Client: The site on this YhcH/YjgK/YiaL family protein from Bacillota mixes hydrophobic side chains with charged residues and exposed backbone. How does a minibinder cover the greasy parts while satisfying the polar ones?

The target is: MYFGSIETLEQTKRQYPPAIAKALQYLKDNREQFLSMDAGVYPIEGQQIYAQVVNLETKKKEDTRPEVHRKYIDVQFSVEGNERIGFAADTGNNAVDEDLAAEKDIIFYKQAENEMELLMQPGQFAVFFPEDVHRPGCQNGGGASLRKVIVKVSTAVL

The starting binder is: GMTESEKIISRGWFELEEMSEEELEELIEALEEALREIRRRMRRGHHHREYYLAYQVYDPDNFDEVLSNLLRKAKELLERRRQ

A model of the two together, with the target as the first chain:
Amino acid sequence: MYFGSIETLEQTKRQYPPAIAKALQYLKDNREQFLSMDAGVYPIEGQQIYAQVVNLETKKKEDTRPEVHRKYIDVQFSVEGNERIGFAADTGNNAVDEDLAAEKDIIFYKQAENEMELLMQPGQFAVFFPEDVHRPGCQNGGGASLRKVIVKVSTAVL
Amino acid sequence: GMTESEKIISRGWFELEEMSEEELEELIEALEEALREIRRRMRRGHHHREYYLAYQVYDPDNFDEVLSNLLRKAKELLERRRQ
């Protein structure tokens, strides 16, 4: 798992695998445009790397589920609003709530052991690999409205 | 497996500019039917989450908005090509 800001990307980008650095550069280059882009799917490199522009309302943590993806890496980026994202390493001890890995590349857990929280503010990003449990969409005070971009990076191009 | 409607909508996310006029017409019809079905089920109190996975959309709470945006883009592209 990586957590950072696009404001320091020029200093930090050497730390990331090339496909992740490409996703982060896309987020930096389009930051201003995301405020007015339609919610939807935007290809970056066919289906291997693509962006989802997303409008949500955050929920109480108890109304969310922790999740993992097996085929894609999530690069989550805060555009506007406030969000808490839960994070835990996936050590194999979490009870499965719903397994949709084959159909939809998602597994929901009932809960995550030793979960910590990322406080997402505009300009910040978090990178969740298949071994990283994340609980998106949790309330972080203020209004519930949130705009974010999720860049999906196929593990095949990592 | 994906239905034929789900397949054409999935292609709409990734291949929209490459679609023929006939394919765009098929996409528009599929999107209109999907939106009618989702709106009908919402009036009956069904949960949005069970549909977002079928169309490779990551926002379960705004599925209607996301499909509506793609529908608008498909219609605009078809109109532009006919001018």

Consultant: We can compare variants, each against the best design so far. All structures and outcomes here are computed predictions, with no measured affinities behind them.

Client: What does W13A+Q56I do to the binder?

Consultant: It is predicted to improve binding, and both changes carry forward. In helix 1, alanine keeps tryptophan's contact with target V41 but gives up G40. In strand 2, isoleucine only grazes target Q52, much as glutamine does. These contacts don't explain the gain, and neither change can be credited alone.

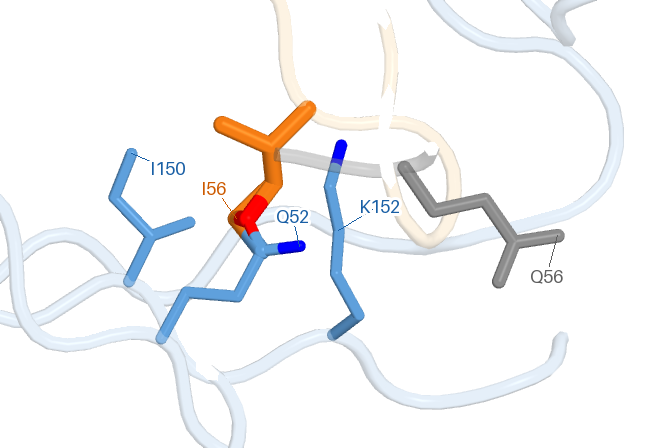
Q56I near target Q52, I150 and K152, with the old binder laid onto the new pose, the old side chain gray, the new one orange and target residues blue. These views use one predicted model apiece and draw its polar contacts as dashes; only those that persist from model to model count as bonds in the text.

Client: And F14T, next door?

Consultant: Predicted binding is far weaker. The phenylalanine lies against target V41, Q47 and Y50, whereas threonine reaches only Q47. A small polar side chain probably cannot cover that patch as the ring does.

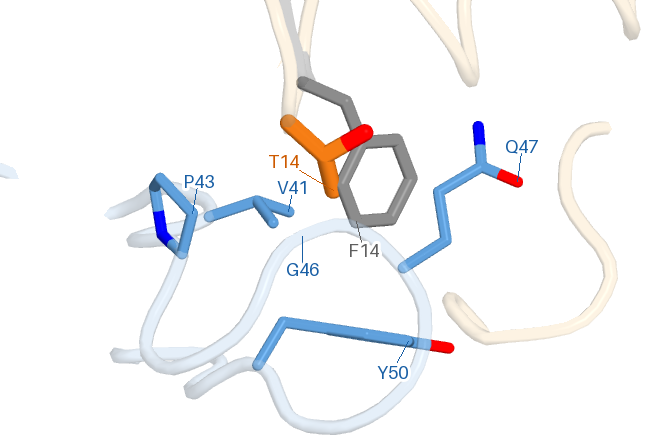
F14T beside target V41, Q47 and Y50.

Client: What about N69H in helix 3?

Consultant: It scores far below the best design so far. Asparagine hydrogen-bonds to the backbone of target A39. Histidine bonds to target D38 instead and touches Y42, apparently a poor exchange for the backbone bond.

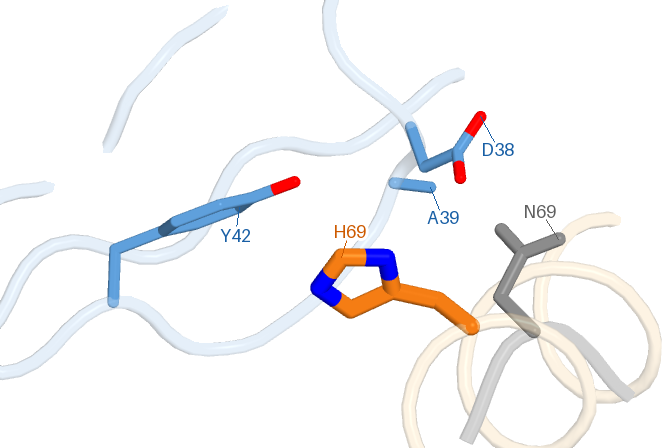
N69H with target D38, A39 and Y42.

Client: How does N62A+V66I fare, in the same helix?

Consultant: Predicted binding is stronger, so both are kept. Alanine gives up a hydrogen bond to the backbone of target N55, isoleucine covers target A39 and G40 as valine does, and binder K73 gains a salt bridge to target D38. The helix may sit more comfortably, but this step doesn't separate the two changes.

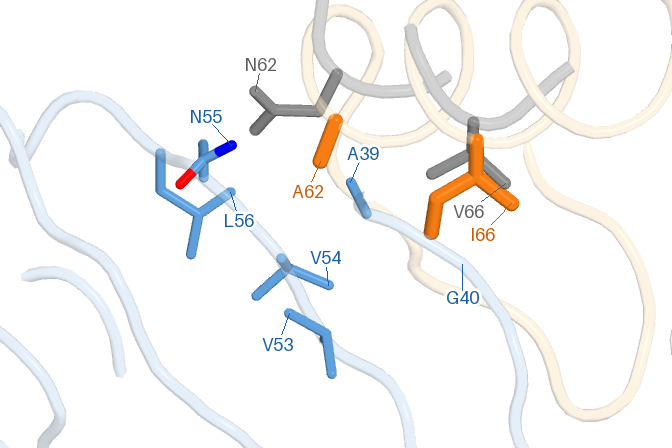
N62A+V66I with target A39, G40 and V53 through L56.

Client: What happens with Y55L+N69R?

Consultant: The pair is predicted to impair binding greatly. With leucine, the binder's loop keeps its backbone hydrogen bond to target Y50 but loses the one to Q52. Arginine forms a salt bridge with target D38, while binder K73 loses its own. The bond to target A39 disappears again, which may contribute.

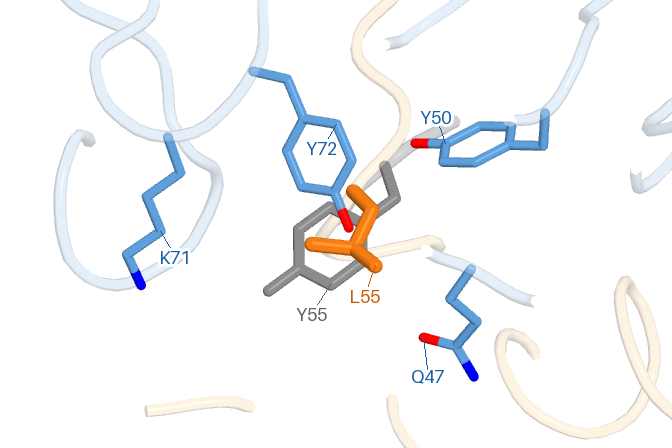
Y55L among target Q47, Y50 and Y72.

Client: And E6Y+L53W?

Consultant: That scores below the best design so far. Binder E6, in helix 1, forms a salt bridge with target K104, while tyrosine finds no lasting partner. In strand 1, leucine brushes target K104 and tryptophan merely brushes V41. The pair seems to trade a charge interaction for rings with little to hold.

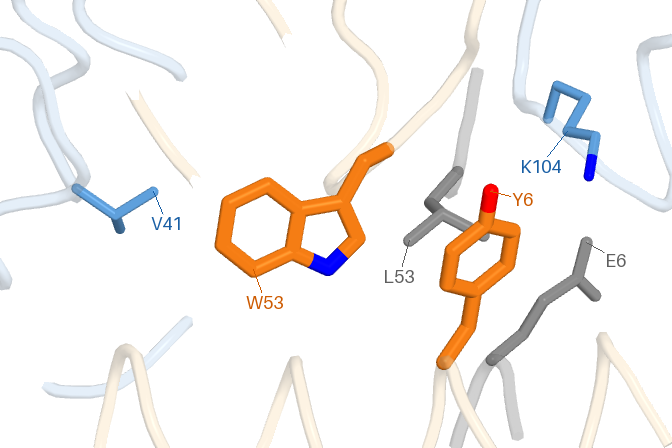
E6Y+L53W with target V41 and K104.

Client: What does A13V+A62N give?

Consultant: Much weaker predicted binding. Valine touches target V41 just as alanine does, and asparagine regains its bond to the backbone of target N55. However, the binder shifts, losing contacts with target Y72 and D38. Extra bulk at one or both positions may disturb the fit.

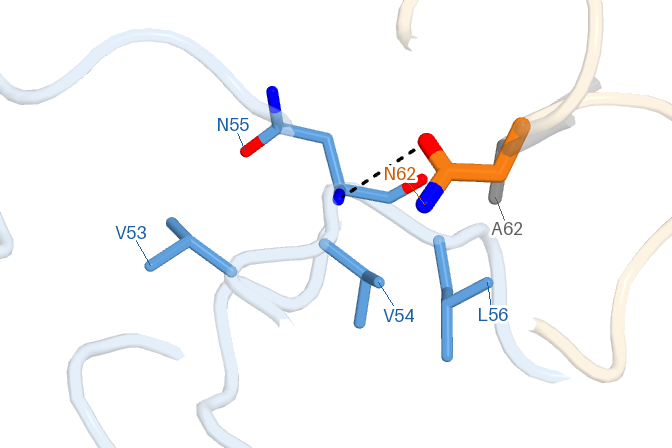
A62N beside target V54, N55 and L56.

Client: How about Y55G in the loop?

Consultant: It scores above the best design so far and carries forward. Tyrosine's contact with target Y72 goes, and this position's backbone bonds to target K152 instead of Y50 and Q52. Binder A54 picks up a backbone bond to target Q52, and binder Y52 meets target I106. Glycine's flexibility plausibly lets the loop settle better.

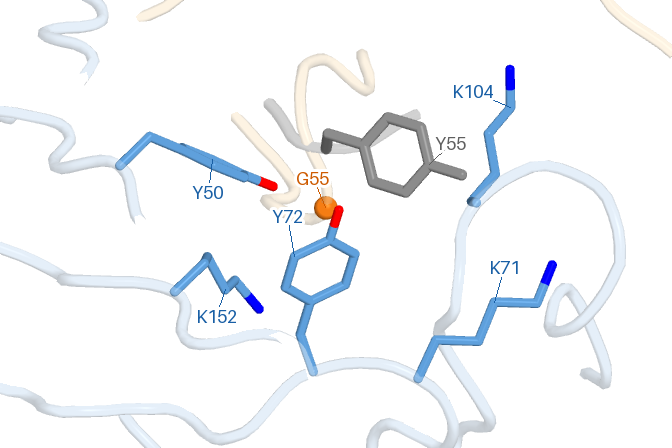
Y55G with target Y50, Y72 and K152.

Client: Does E50H, also in a loop, make a difference?

Consultant: Predicted binding is about the same, so E50 stays. Glutamate forms a salt bridge with target R65 but sits near the negative target E98. Histidine hydrogen-bonds to R65, perhaps shedding attraction and repulsion in similar measure.

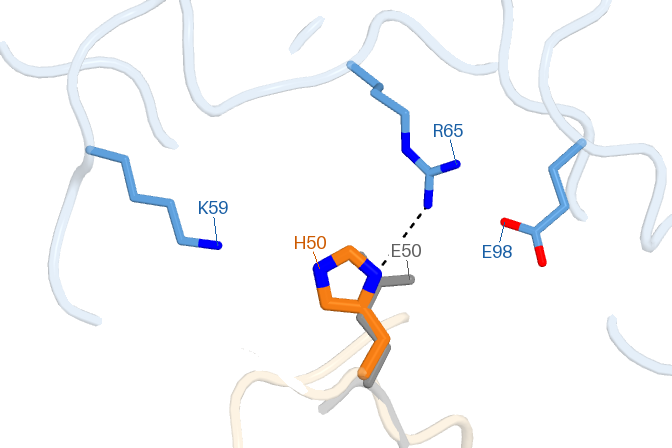
E50H near target K59, R65 and E98.

Client: And Y52I in strand 1?

Consultant: It scores about level and isn't kept. Tyrosine rests against target L100, K104 and I106, and isoleucine against K104, I106 and F108. This largely hydrophobic patch appears to accept either shape.

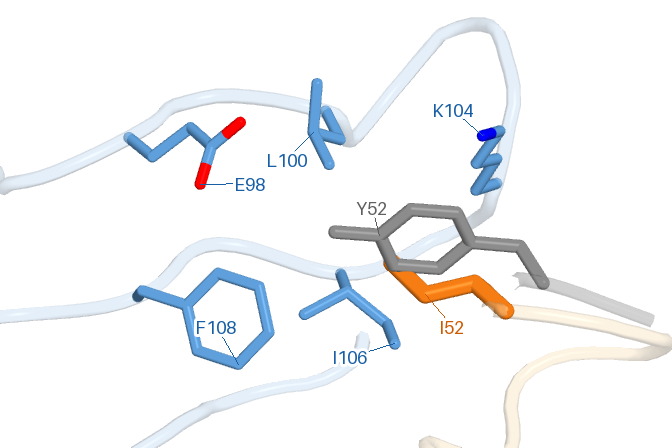
Y52I against target L100, K104, I106 and F108.

Client: What about Y58S in strand 2?

Consultant: This change is predicted to impair binding. Tyrosine hydrogen-bonds to target Q52 and leans on V54. Serine loses the bond and hardly reaches V54, and the binder shifts. Its hydroxyl probably sits on too short a side chain.

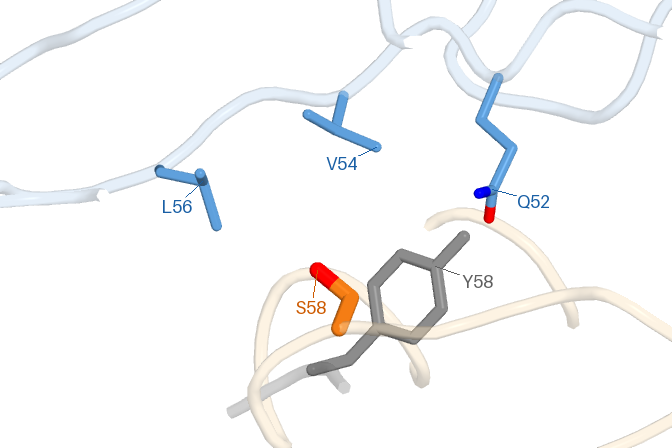
Y58S with target Q52, V54 and L56.

Client: And Y58H?

Consultant: Predicted binding is essentially unchanged, and tyrosine stays. Histidine preserves both the bond to target Q52 and the contact with V54. Taken with serine, this suggests the position suits a ring that can hydrogen-bond.

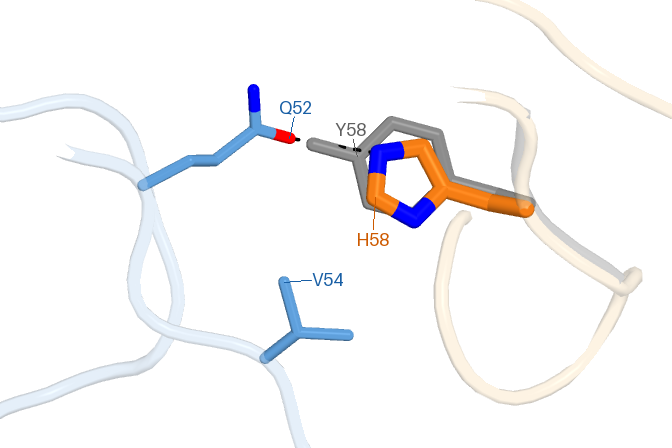
Y58H with target Q52 and V54.

Client: How does N69R+K73I compare?

Consultant: It scores below the best design so far. Arginine touches target D38 and Y42 but lacks the bond to the A39 backbone. Further along helix 3, lysine only skims the target, and isoleucine makes no stable contact. The missing bond is the likelier cause, since every replacement of binder N69 shares it.

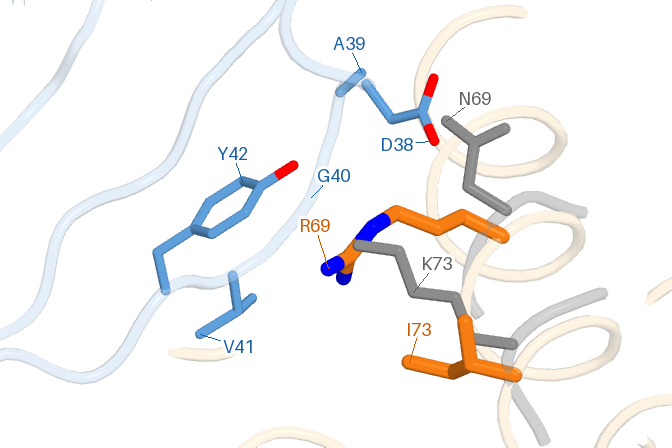
N69R+K73I near target D38, A39 and Y42.

Client: What comes of E50R+A54Y?

Consultant: Predicted binding is far weaker. Arginine replaces the salt bridge with a positive charge close to target K59 and R65, both positive themselves. In the loop, tyrosine retains alanine's backbone bonds to target Y50 and Q52. Repulsion is a reasonable explanation, though the added bulk may also cost something.

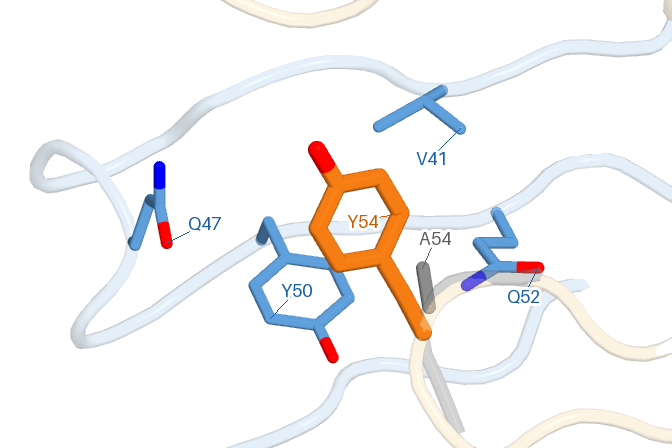
A54Y beside target Q47, Y50 and Q52.

Client: And A62S+E65L in helix 3?

Consultant: The pair makes no clear difference to predicted binding and isn't kept. Serine adds a hydrogen bond to the backbone of target N55. Leucine loses glutamate's bond to N55 but still touches it and target A39. The effects may cancel, or both may be small.

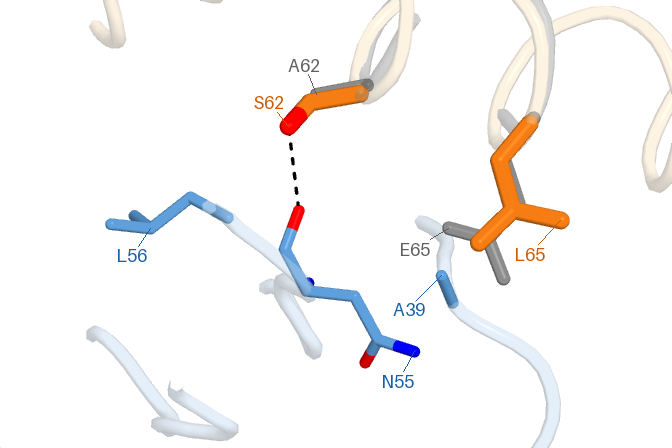
A62S+E65L with target A39, N55 and L56.

Client: What about R44H+I66Q?

Consultant: It scores about the same, so neither change is adopted. Binder position 44, in helix 2, has no lasting target contact either way. Glutamine still covers target A39 and G40 and adds hydrogen bonds to the backbone of G40 and V53. Those may only repay the cost of taking its amide out of water.

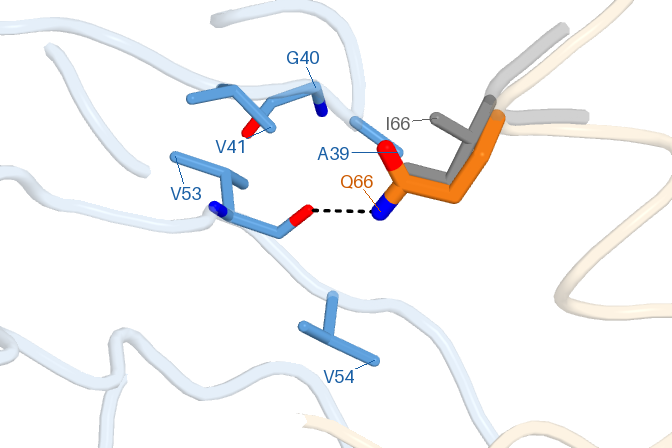
I66Q with target A39, G40 and V53.

Client: Which design is best overall?

Consultant: The one carrying W13A+Y55G+Q56I+N62A+V66I. It scores far above the start, and its interface is predicted with confidence.

Its sequence is: GMTESEKIISRGAFELEEMSEEELEELIEALEEALREIRRRMRRGHHHREYYLAGIVYDPDAFDEILSNLLRKAKELLERRRQ

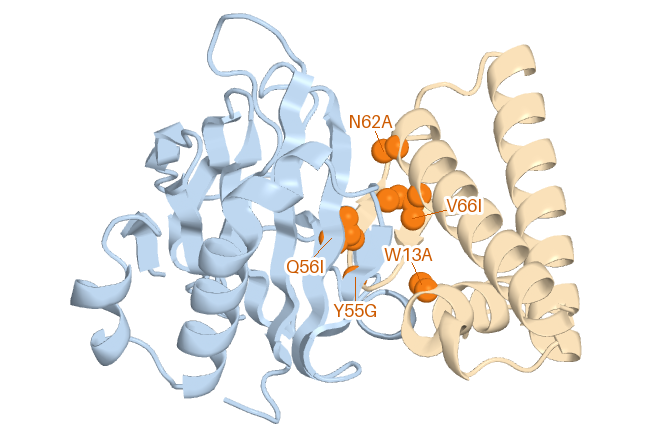
The whole final complex, with the target pale blue, the binder pale orange and side chains that differ from the start as orange spheres.

Client: So what does this target want from a binder?

Consultant: The predictions favor phenylalanine at binder position 14 over target V41, Q47 and Y50, asparagine at 69 to bond with the target's A39 backbone, and a hydrogen-bonding ring at 58 for target Q52 and V54. They also favor glycine at binder position 55, where the loop engages through its backbone, and accept tyrosine or isoleucine at 52.

Small residues at binder positions 13 and 62 and glutamate at 6, facing target K104, look preferable too, though that evidence comes from paired changes. Binder positions 65 and 66 seem to tolerate both polar and hydrophobic side chains, and 50 takes glutamate or histidine. The predictions argue against shrinking the rings at binder positions 14 and 58, replacing N69 with histidine or arginine, and probably placing a positive charge at 50, beside target K59 and R65.